Mutational analysis of a nanobody designed against a Streptomyces anti-sigma factor antagonist

The nanobody covers a largely helical surface of an anti-sigma factor antagonist from Streptomyces, where leucine, alanine and cysteine side chains lie alongside arginines and an adjoining loop. All structures and outcomes here are computed, and none has been tested experimentally.

Target sequence: MGAMMRHPTYDIRERTVNDNTVIELSGELDLMASTELVACLDAVCEAVPSRLVLDLRRVTFLDCSGLALLCRIRNRLAGGRGQLLLVLDDTRHRRLLRLTGLSDTFDIVTDVATALTRTSPPGRSDTSADGGI

Starting nanobody sequence: QVQLQESGGGLVQPGGSLRLSCAASGRIFNSLAVSWFRQAPGKEREFVAVAFLVLGATFYADSVQGRFTVSRDDAKNTVYLQMNSLKPEDTAVYYCAILIQVSPGGEETYWGQGTQVTVSS

Predicted starting complex, target first:
Amino acid sequence: MGAMMRHPTYDIRERTVNDNTVIELSGELDLMASTELVACLDAVCEAVPSRLVLDLRRVTFLDCSGLALLCRIRNRLAGGRGQLLLVLDDTRHRRLLRLTGLSDTFDIVTDVATALTRTSPPGRSDTSADGGI
Amino acid sequence: QVQLQESGGGLVQPGGSLRLSCAASGRIFNSLAVSWFRQAPGKEREFVAVAFLVLGATFYADSVQGRFTVSRDDAKNTVYLQMNSLKPEDTAVYYCAILIQVSPGGEETYWGQGTQVTVSS
């Protein structure tokens, strides 16, 4: 017996809601996590290239390696004409996006329901603040 | 502290090419990311490109994708922006910026002075 099984410092969960693939990431998106996630997220982009919601609200640590992973995902979906939405409300993570010049690169909303509603025909943004821009 | 100096700007015809350089004085070994921004007259500064230290990842604004390439030469302490197939819309002052972590949770961006690029017949 000897070796104890290592607990990952991050987790990933996938689900499908209508034509949306929803990926929930949690924990620390450092270099190790970002490297390990590349193959999985590449496959997600290839298998469901139309629309991806990436829920980052449970991410407790995000550095430039995590940002590089997000940029990789956006690049792969842009090539396939897919849409990427980030669900993100943490001010530290938003600050890192601002410092790197990426604040306007991603479509950011603050909750999954808003991300899914944008794909639904109730379809006007007429009464909400444009918090998602 | 890091001081940045851009060079390589100038006047070029549409369809032409320029290579901008951003030479750093001081240490950039620990830079987390190197970005290029531009600002046209009467417009807000906009993102052009970023090169991350980790994963070797680069990312470009849609307006320059496929035409611009960012790179870094750590031996020369220099960052480059190769601009091909230039258009009049690319006319702007170009700035390099380097992101450095100065304390836990305390990231700082250092900016160059800018170099003018003019694309005109």
């Amino acid at each position: 017996m000897g070796a104890m099984m290592r607990h990952p410092t991050y987790d990933i969960r996938e689900r499908t809601v209508n034509d949306n693939t929803v990926i929930e990431l949690s924990g620390e998106l450092d270099l190790m996590a970002s490297t390990e996630l590349v193959a999985c997220l590449d496959a997600v982009c290839e298998a469901v290239p139309s629309r991806l919601v990436l829920d980052l609200r449970r991410v407790t640590f995000l550095d430039c390696s995590g940002l590089a992973l997000l940029c990789r995902i956006r690049n792969r979906l842009a090539g396939g004409r897919g849409q990427l939405l980030l669900v993100l409300d943490d001010t530290r993570h938003r600050r890192l996006l601002r410092l790197t010049g990426l604040s306007d690169t991603f479509d950011i909303v603050t909750d999954v329901a808003t991300a899914l509603t944008r794909t639904s025909p109730p379809g006007r943004s007429d009464t909400s603040a444009d918090g998602g821009i | 502290q890091v001081q940045l100096q851009e060079s390589g700007g100038g006047l070029v015809q549409p369809g032409g090419s320029l290579r901008l350089s951003c030479a750093a004085s001081g240490r950039i070994f620990n830079s987390l990311a190197v970005s290029w921004f531009r600002q046209a007259p009467g417009k807000e500064r906009e993102f052009v490109a970023v090169a991350f230290l980790v994963l070797g990842a680069t990312f470009y604004a849609d307006s320059v994708q496929g035409r611009f390439t960012v790179s870094r030469d750590d031996a020369k302490n220099t960052v480059y922006l190769q601009m091909n197939s230039l258009k009049p819309e690319d006319t702007a002052v170009y700035y390099c910026a380097i992101l450095i972590q100065v304390s836990p949770g305390g990231e700082e961006t250092y900016w160059g002075q800018g170099t003018q690029v003019t694309v005109s017949s």

Residues are numbered sequentially along each chain, not by an antibody scheme. Each mutant is made from, and compared with, the best design so far, called the reference.

(1) The A57P mutation is predicted to compromise affinity for the target. In CDR2, alanine rests against target A68, whereas proline meets target C71, and binder V54 loses contact with target S65. Proline's constrained backbone may shift the loop unfavorably.

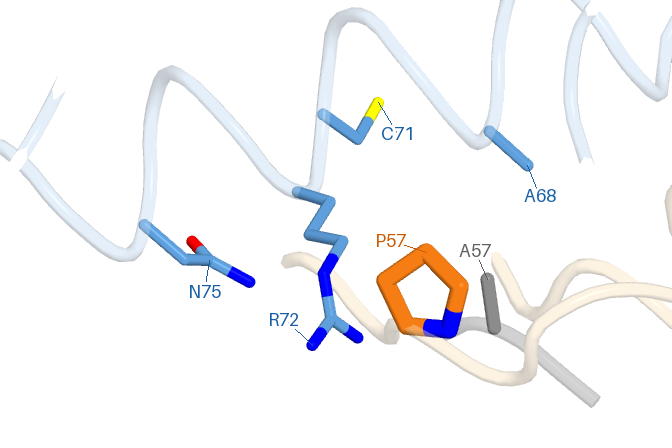
A57P is shown with the old side chain in gray, the new one in orange, and target A68, C71, R72 and N75 in blue. Here and below, any dashes link polar atoms that lie close in one sampled model; some don't hold up in repeat predictions, and the text doesn't count them.

(2) When E107Y is introduced into the reference, predicted binding is left essentially unchanged. The CDR3 glutamate forms a salt bridge and a backbone hydrogen bond with target R95 and lies against target L96 and L99. Tyrosine keeps only the L96 contact, where its ring may offset the lost polar interactions. The mutation is not retained.

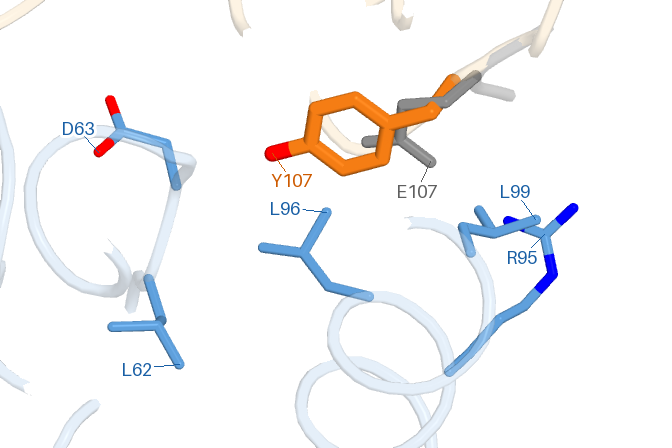
E107Y is shown with target R95, L96 and L99.

(3) With S35N/L55M/F59Y, the binder is expected to bind the target less avidly. In CDR2, F59 nestles among target C71, R74, N75, L102 and T105, whereas tyrosine only grazes C71 and N75. M55 gives up leucine's packing against target A68, and position 35 in CDR1 stays marginal to target T100. A poorly accommodated hydroxyl at 59 is a plausible cause, but it is not tested alone.

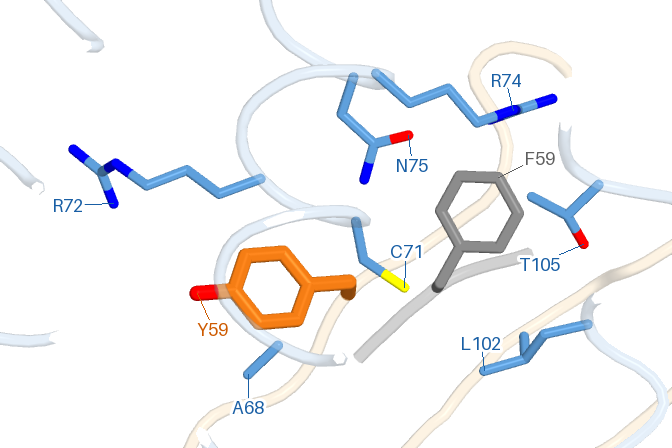
F59Y is shown with target C71, R74, N75, L102 and T105.

(4) In terms of modelled binding, A57G is neither a gain nor a loss relative to the reference. Removing the methyl group ends the contact with target A68, and binder E107 loses its backbone hydrogen bond to target R95. Neither interaction seems essential here, and alanine stays.

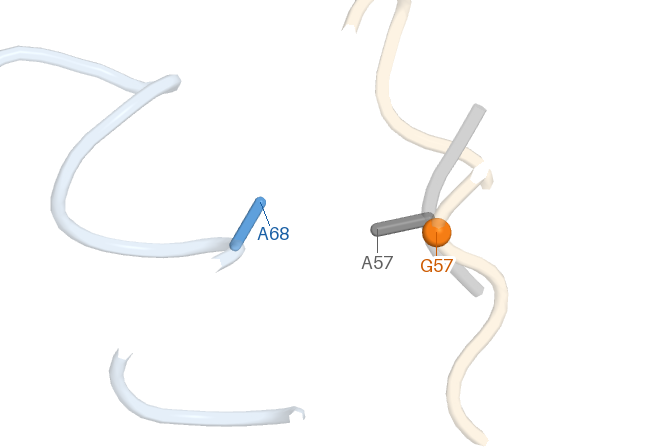
A57G is shown with target A68.

(5) The S35R/L55V/E107D combination severely compromises predicted affinity. It places a long, charged residue near target T100 and shortens the side chains that reach target A68 and R95. The mutant cannot be placed reliably on the target, so contacts cannot reveal which mutation is responsible.

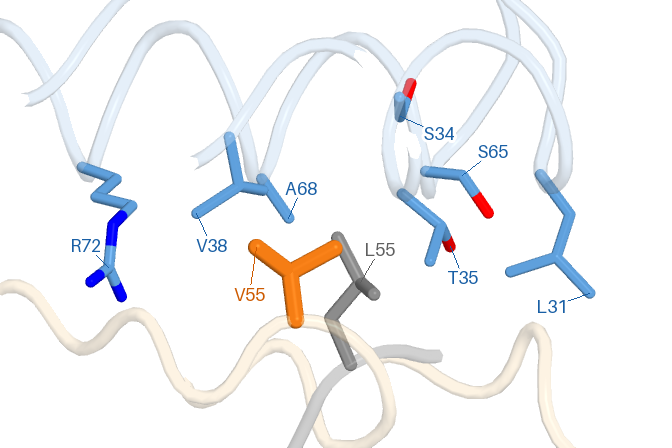
L55V is shown with target L31, S65 and A68.

(6) When F52L is introduced into the reference, computed binding is weakened. The CDR2 phenylalanine spans C64, L67, A68 and C71 along a target helix. Leucine reaches L67 and A68 but neither cysteine, suggesting that it is too small for this hydrophobic patch. A new contact between binder V50 and target L102 does not make up the difference.

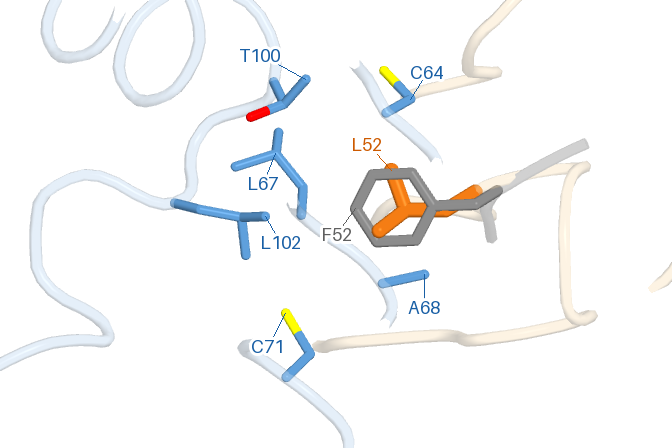
F52L is shown with target C64, L67, A68 and C71.

(7) With T58Q/L99W/G105E, the binder is predicted to bind far less avidly. In CDR3, tryptophan keeps the contact with the target's own L99 and adds target T100, but binder E107 loses its packing against target L96 and its backbone hydrogen bond to target R95. Q58 in CDR2 skims target N75 as threonine does, and position 105 in CDR3 trades a glancing contact with target R95 for one with R92. The bulky indole may displace CDR3, although its effect is not isolated.

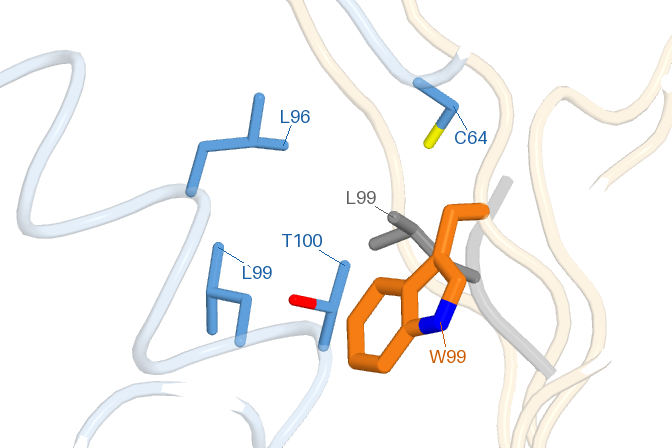
Binder L99W is shown with target C64, L96, L99 and T100.

(8) In terms of predicted binding, S35R is a large step backward from the reference. Serine sits just at the edge of target T100, and with arginine no dependable binding orientation emerges, probably because there is too little room. This mutation alone could account for the result of mutant 5, leaving the effects of L55V and E107D unknown.

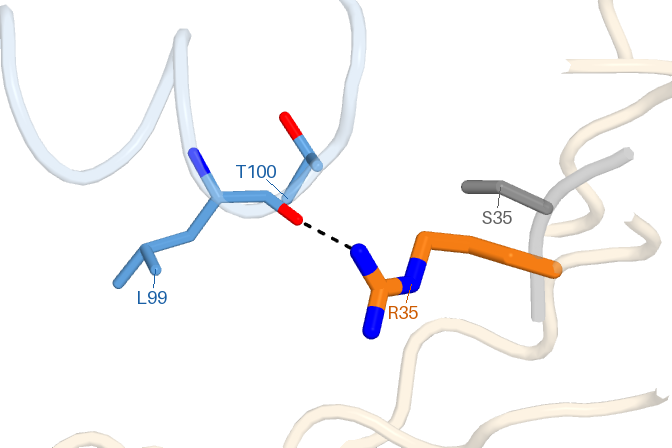
S35R is shown with target L99 and T100.

(9) The F52M mutation compromises computed affinity. Like leucine, methionine holds target L67 and A68 but loses C64 and C71. The agreement suggests that hydrophobicity alone is insufficient and that this helix face suits a broad aromatic ring.

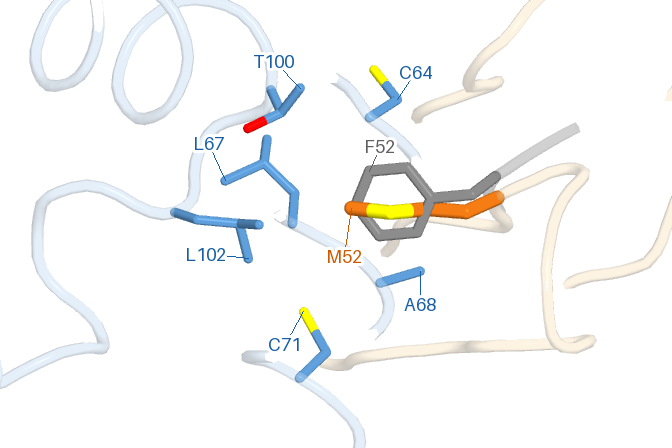
F52M is shown with target C64, L67, A68 and C71.

(10) When L55E is introduced into the reference, still the starting nanobody, predicted binding is improved. Leucine lies against target A68, whereas glutamate has no persistent partner in this model. Binder A57 also loosens from A68, while T109 in CDR3 gains a hydrogen bond to the backbone of target L99. The local contacts do not explain the gain, which may reflect a small change in how the binder sits. This mutant becomes the reference.

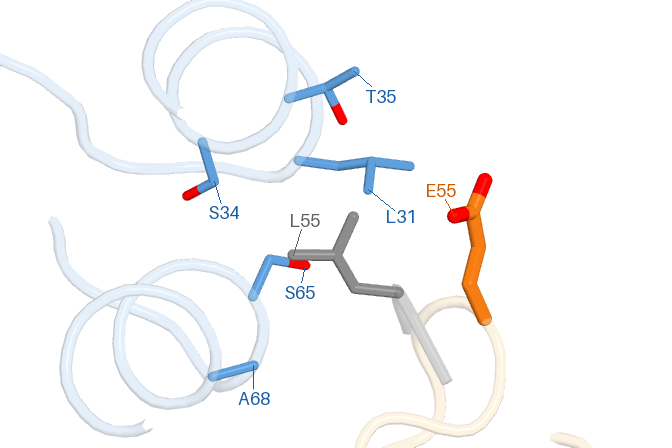
L55E is shown with target L31, S65 and A68.

(11) With F52L, now on the L55E background, the binder is again expected to bind less avidly. Leucine keeps target C64, L67 and A68 this time but still misses C71. Binder V50 gains contact with target L102, and the hydrogen bond from binder T109 to target L99 disappears. Loss of target C71 is common to all the single mutants at 52, which suggests that this reach matters.

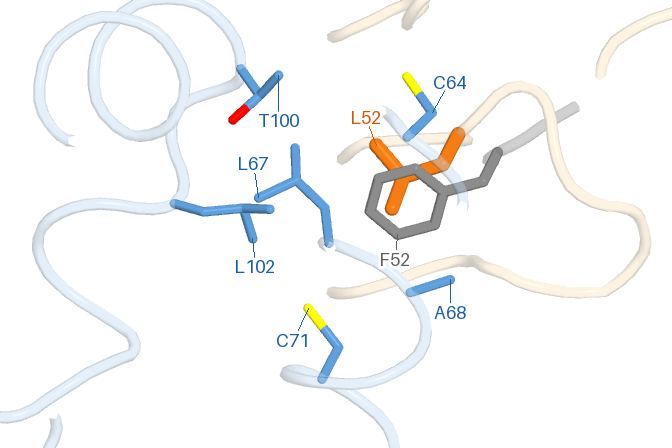
F52L is shown with target C64, L67, A68, C71 and L102.

(12) In terms of modelled binding, T109Q is an improvement over the reference. Glutamine preserves the hydrogen bond to the backbone of target L99 and also lies against that residue. Its greater length probably lets it bury more surface while still satisfying the polar backbone. T109Q is carried forward with L55E.

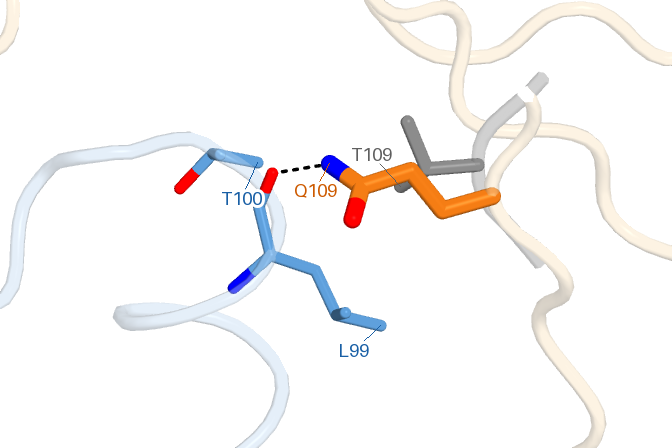
T109Q is shown with target L99 and T100.

(13) The L32Y mutation is predicted to compromise affinity. The CDR1 leucine sits against target C64, which tyrosine only brushes, and binder E107 loses its backbone hydrogen bond to target R95. The larger, more polar side chain apparently fits poorly beside the cysteine, and leucine is kept.

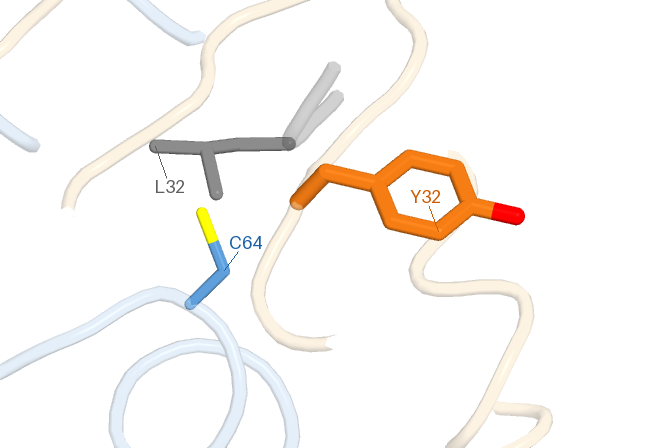
L32Y is shown with target C64.

(14) When F52V/E107W/Q109V is introduced into the reference, computed binding is greatly weakened, and no trustworthy complex is obtained. The mutations remove the ring that reaches from target C64 to C71, the charge that pairs with target R95, and the amide beside target L99. Earlier results at position 52 make F52V a likely contributor, but the effects cannot be separated.

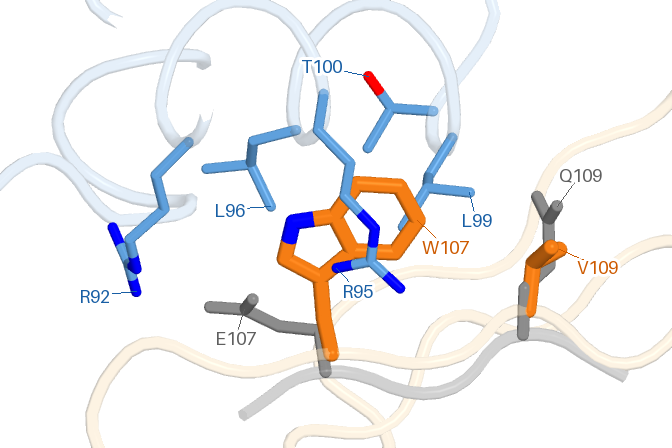
E107W and Q109V are laid onto the earlier design's pose, with target R92, R95, L96, L99 and T100.

(15) With F29S/V54I/A57F, the binder is expected to bind the target more avidly. Alanine 57 only grazes target A68 in the reference, whereas phenylalanine covers A68 and C71, and binder V50 now meets target L102. I54 gains a faint contact with target L31, and position 29 in CDR1 has no stable contact before or after. Added hydrophobic coverage by F57 is the likeliest explanation, but no mutant isolates it. All three mutations enter the reference.

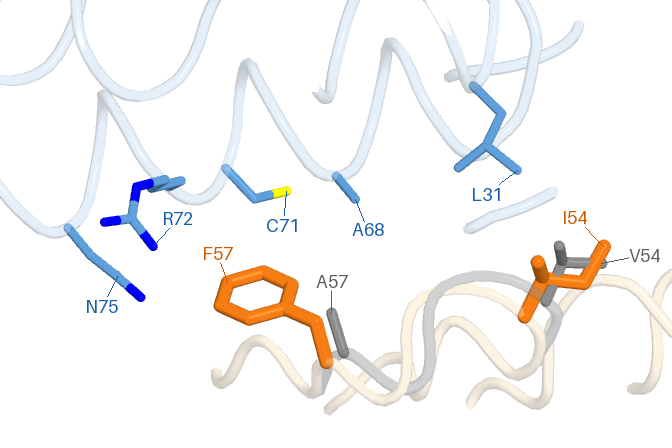
A57F and V54I are shown with target L31, A68, C71, R72 and N75.

(16) In terms of predicted binding, I54Y is a step backward from the reference. Tyrosine loses isoleucine's light contact with target L31 and finds no replacement. So small a change in contacts does not fully explain the result. Isoleucine is kept.

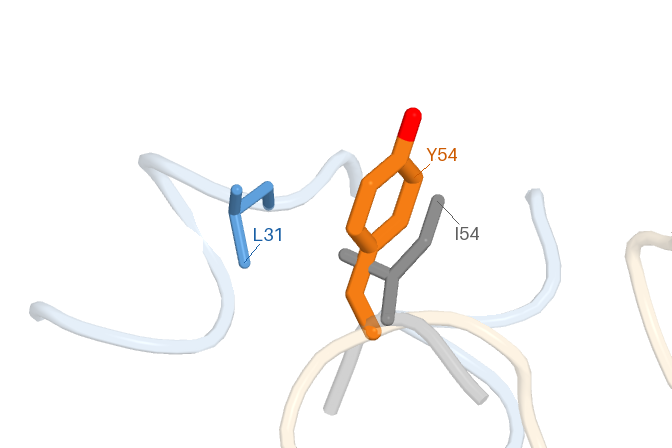
I54Y is shown with target L31.

The best design overall is mutant 15, which carries F29S/V54I/L55E/A57F/T109Q and is predicted to bind far better than the starting nanobody, with a confidently modelled interface.

Final nanobody sequence: QVQLQESGGGLVQPGGSLRLSCAASGRISNSLAVSWFRQAPGKEREFVAVAFLIEGFTFYADSVQGRFTVSRDDAKNTVYLQMNSLKPEDTAVYYCAILIQVSPGGEEQYWGQGTQVTVSS

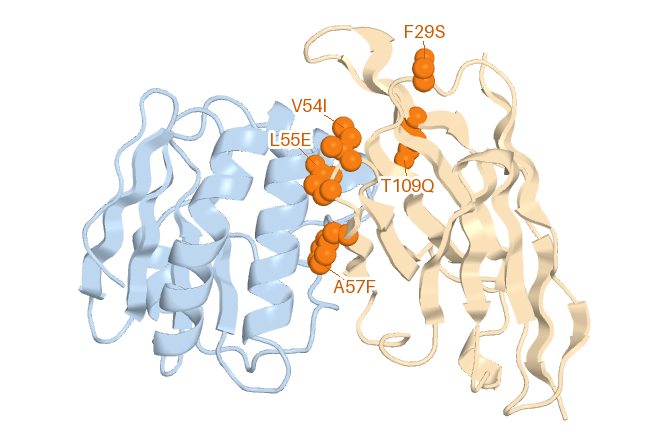
The final complex is shown with the target in pale blue, the binder in pale orange, and side chains that differ from the start as orange spheres.

The predictions favor a binder that lays aromatic CDR2 side chains along the target helix running from C64 to N75. Phenylalanine at 52 has the most direct support, while the evidence for F57 and F59 comes from contacts and combined mutations. Binder F37, F47 and V50 extend this hydrophobic surface over the target loop at G101 and L102.

Polar side chains complete the favored interface. Glutamine at 109 both hydrogen-bonds to and rests against target L99. Glutamate is preferred to leucine at 55 and, in the final model, hydrogen-bonds to the side chain and backbone of target S65. In that model the small binder S35 also bonds to the backbone of target T100. Binder D62 and E107 form salt bridges with target R74 and R95, respectively, although D62 is never varied and tyrosine is tolerated at 107.

The predictions disfavor arginine at binder position 35, aliphatic replacements at 52, proline at 57, and tyrosine at 32 or 54. Tyrosine at 59 and tryptophan at 99 also warrant caution, though each is seen only in combination with other mutations.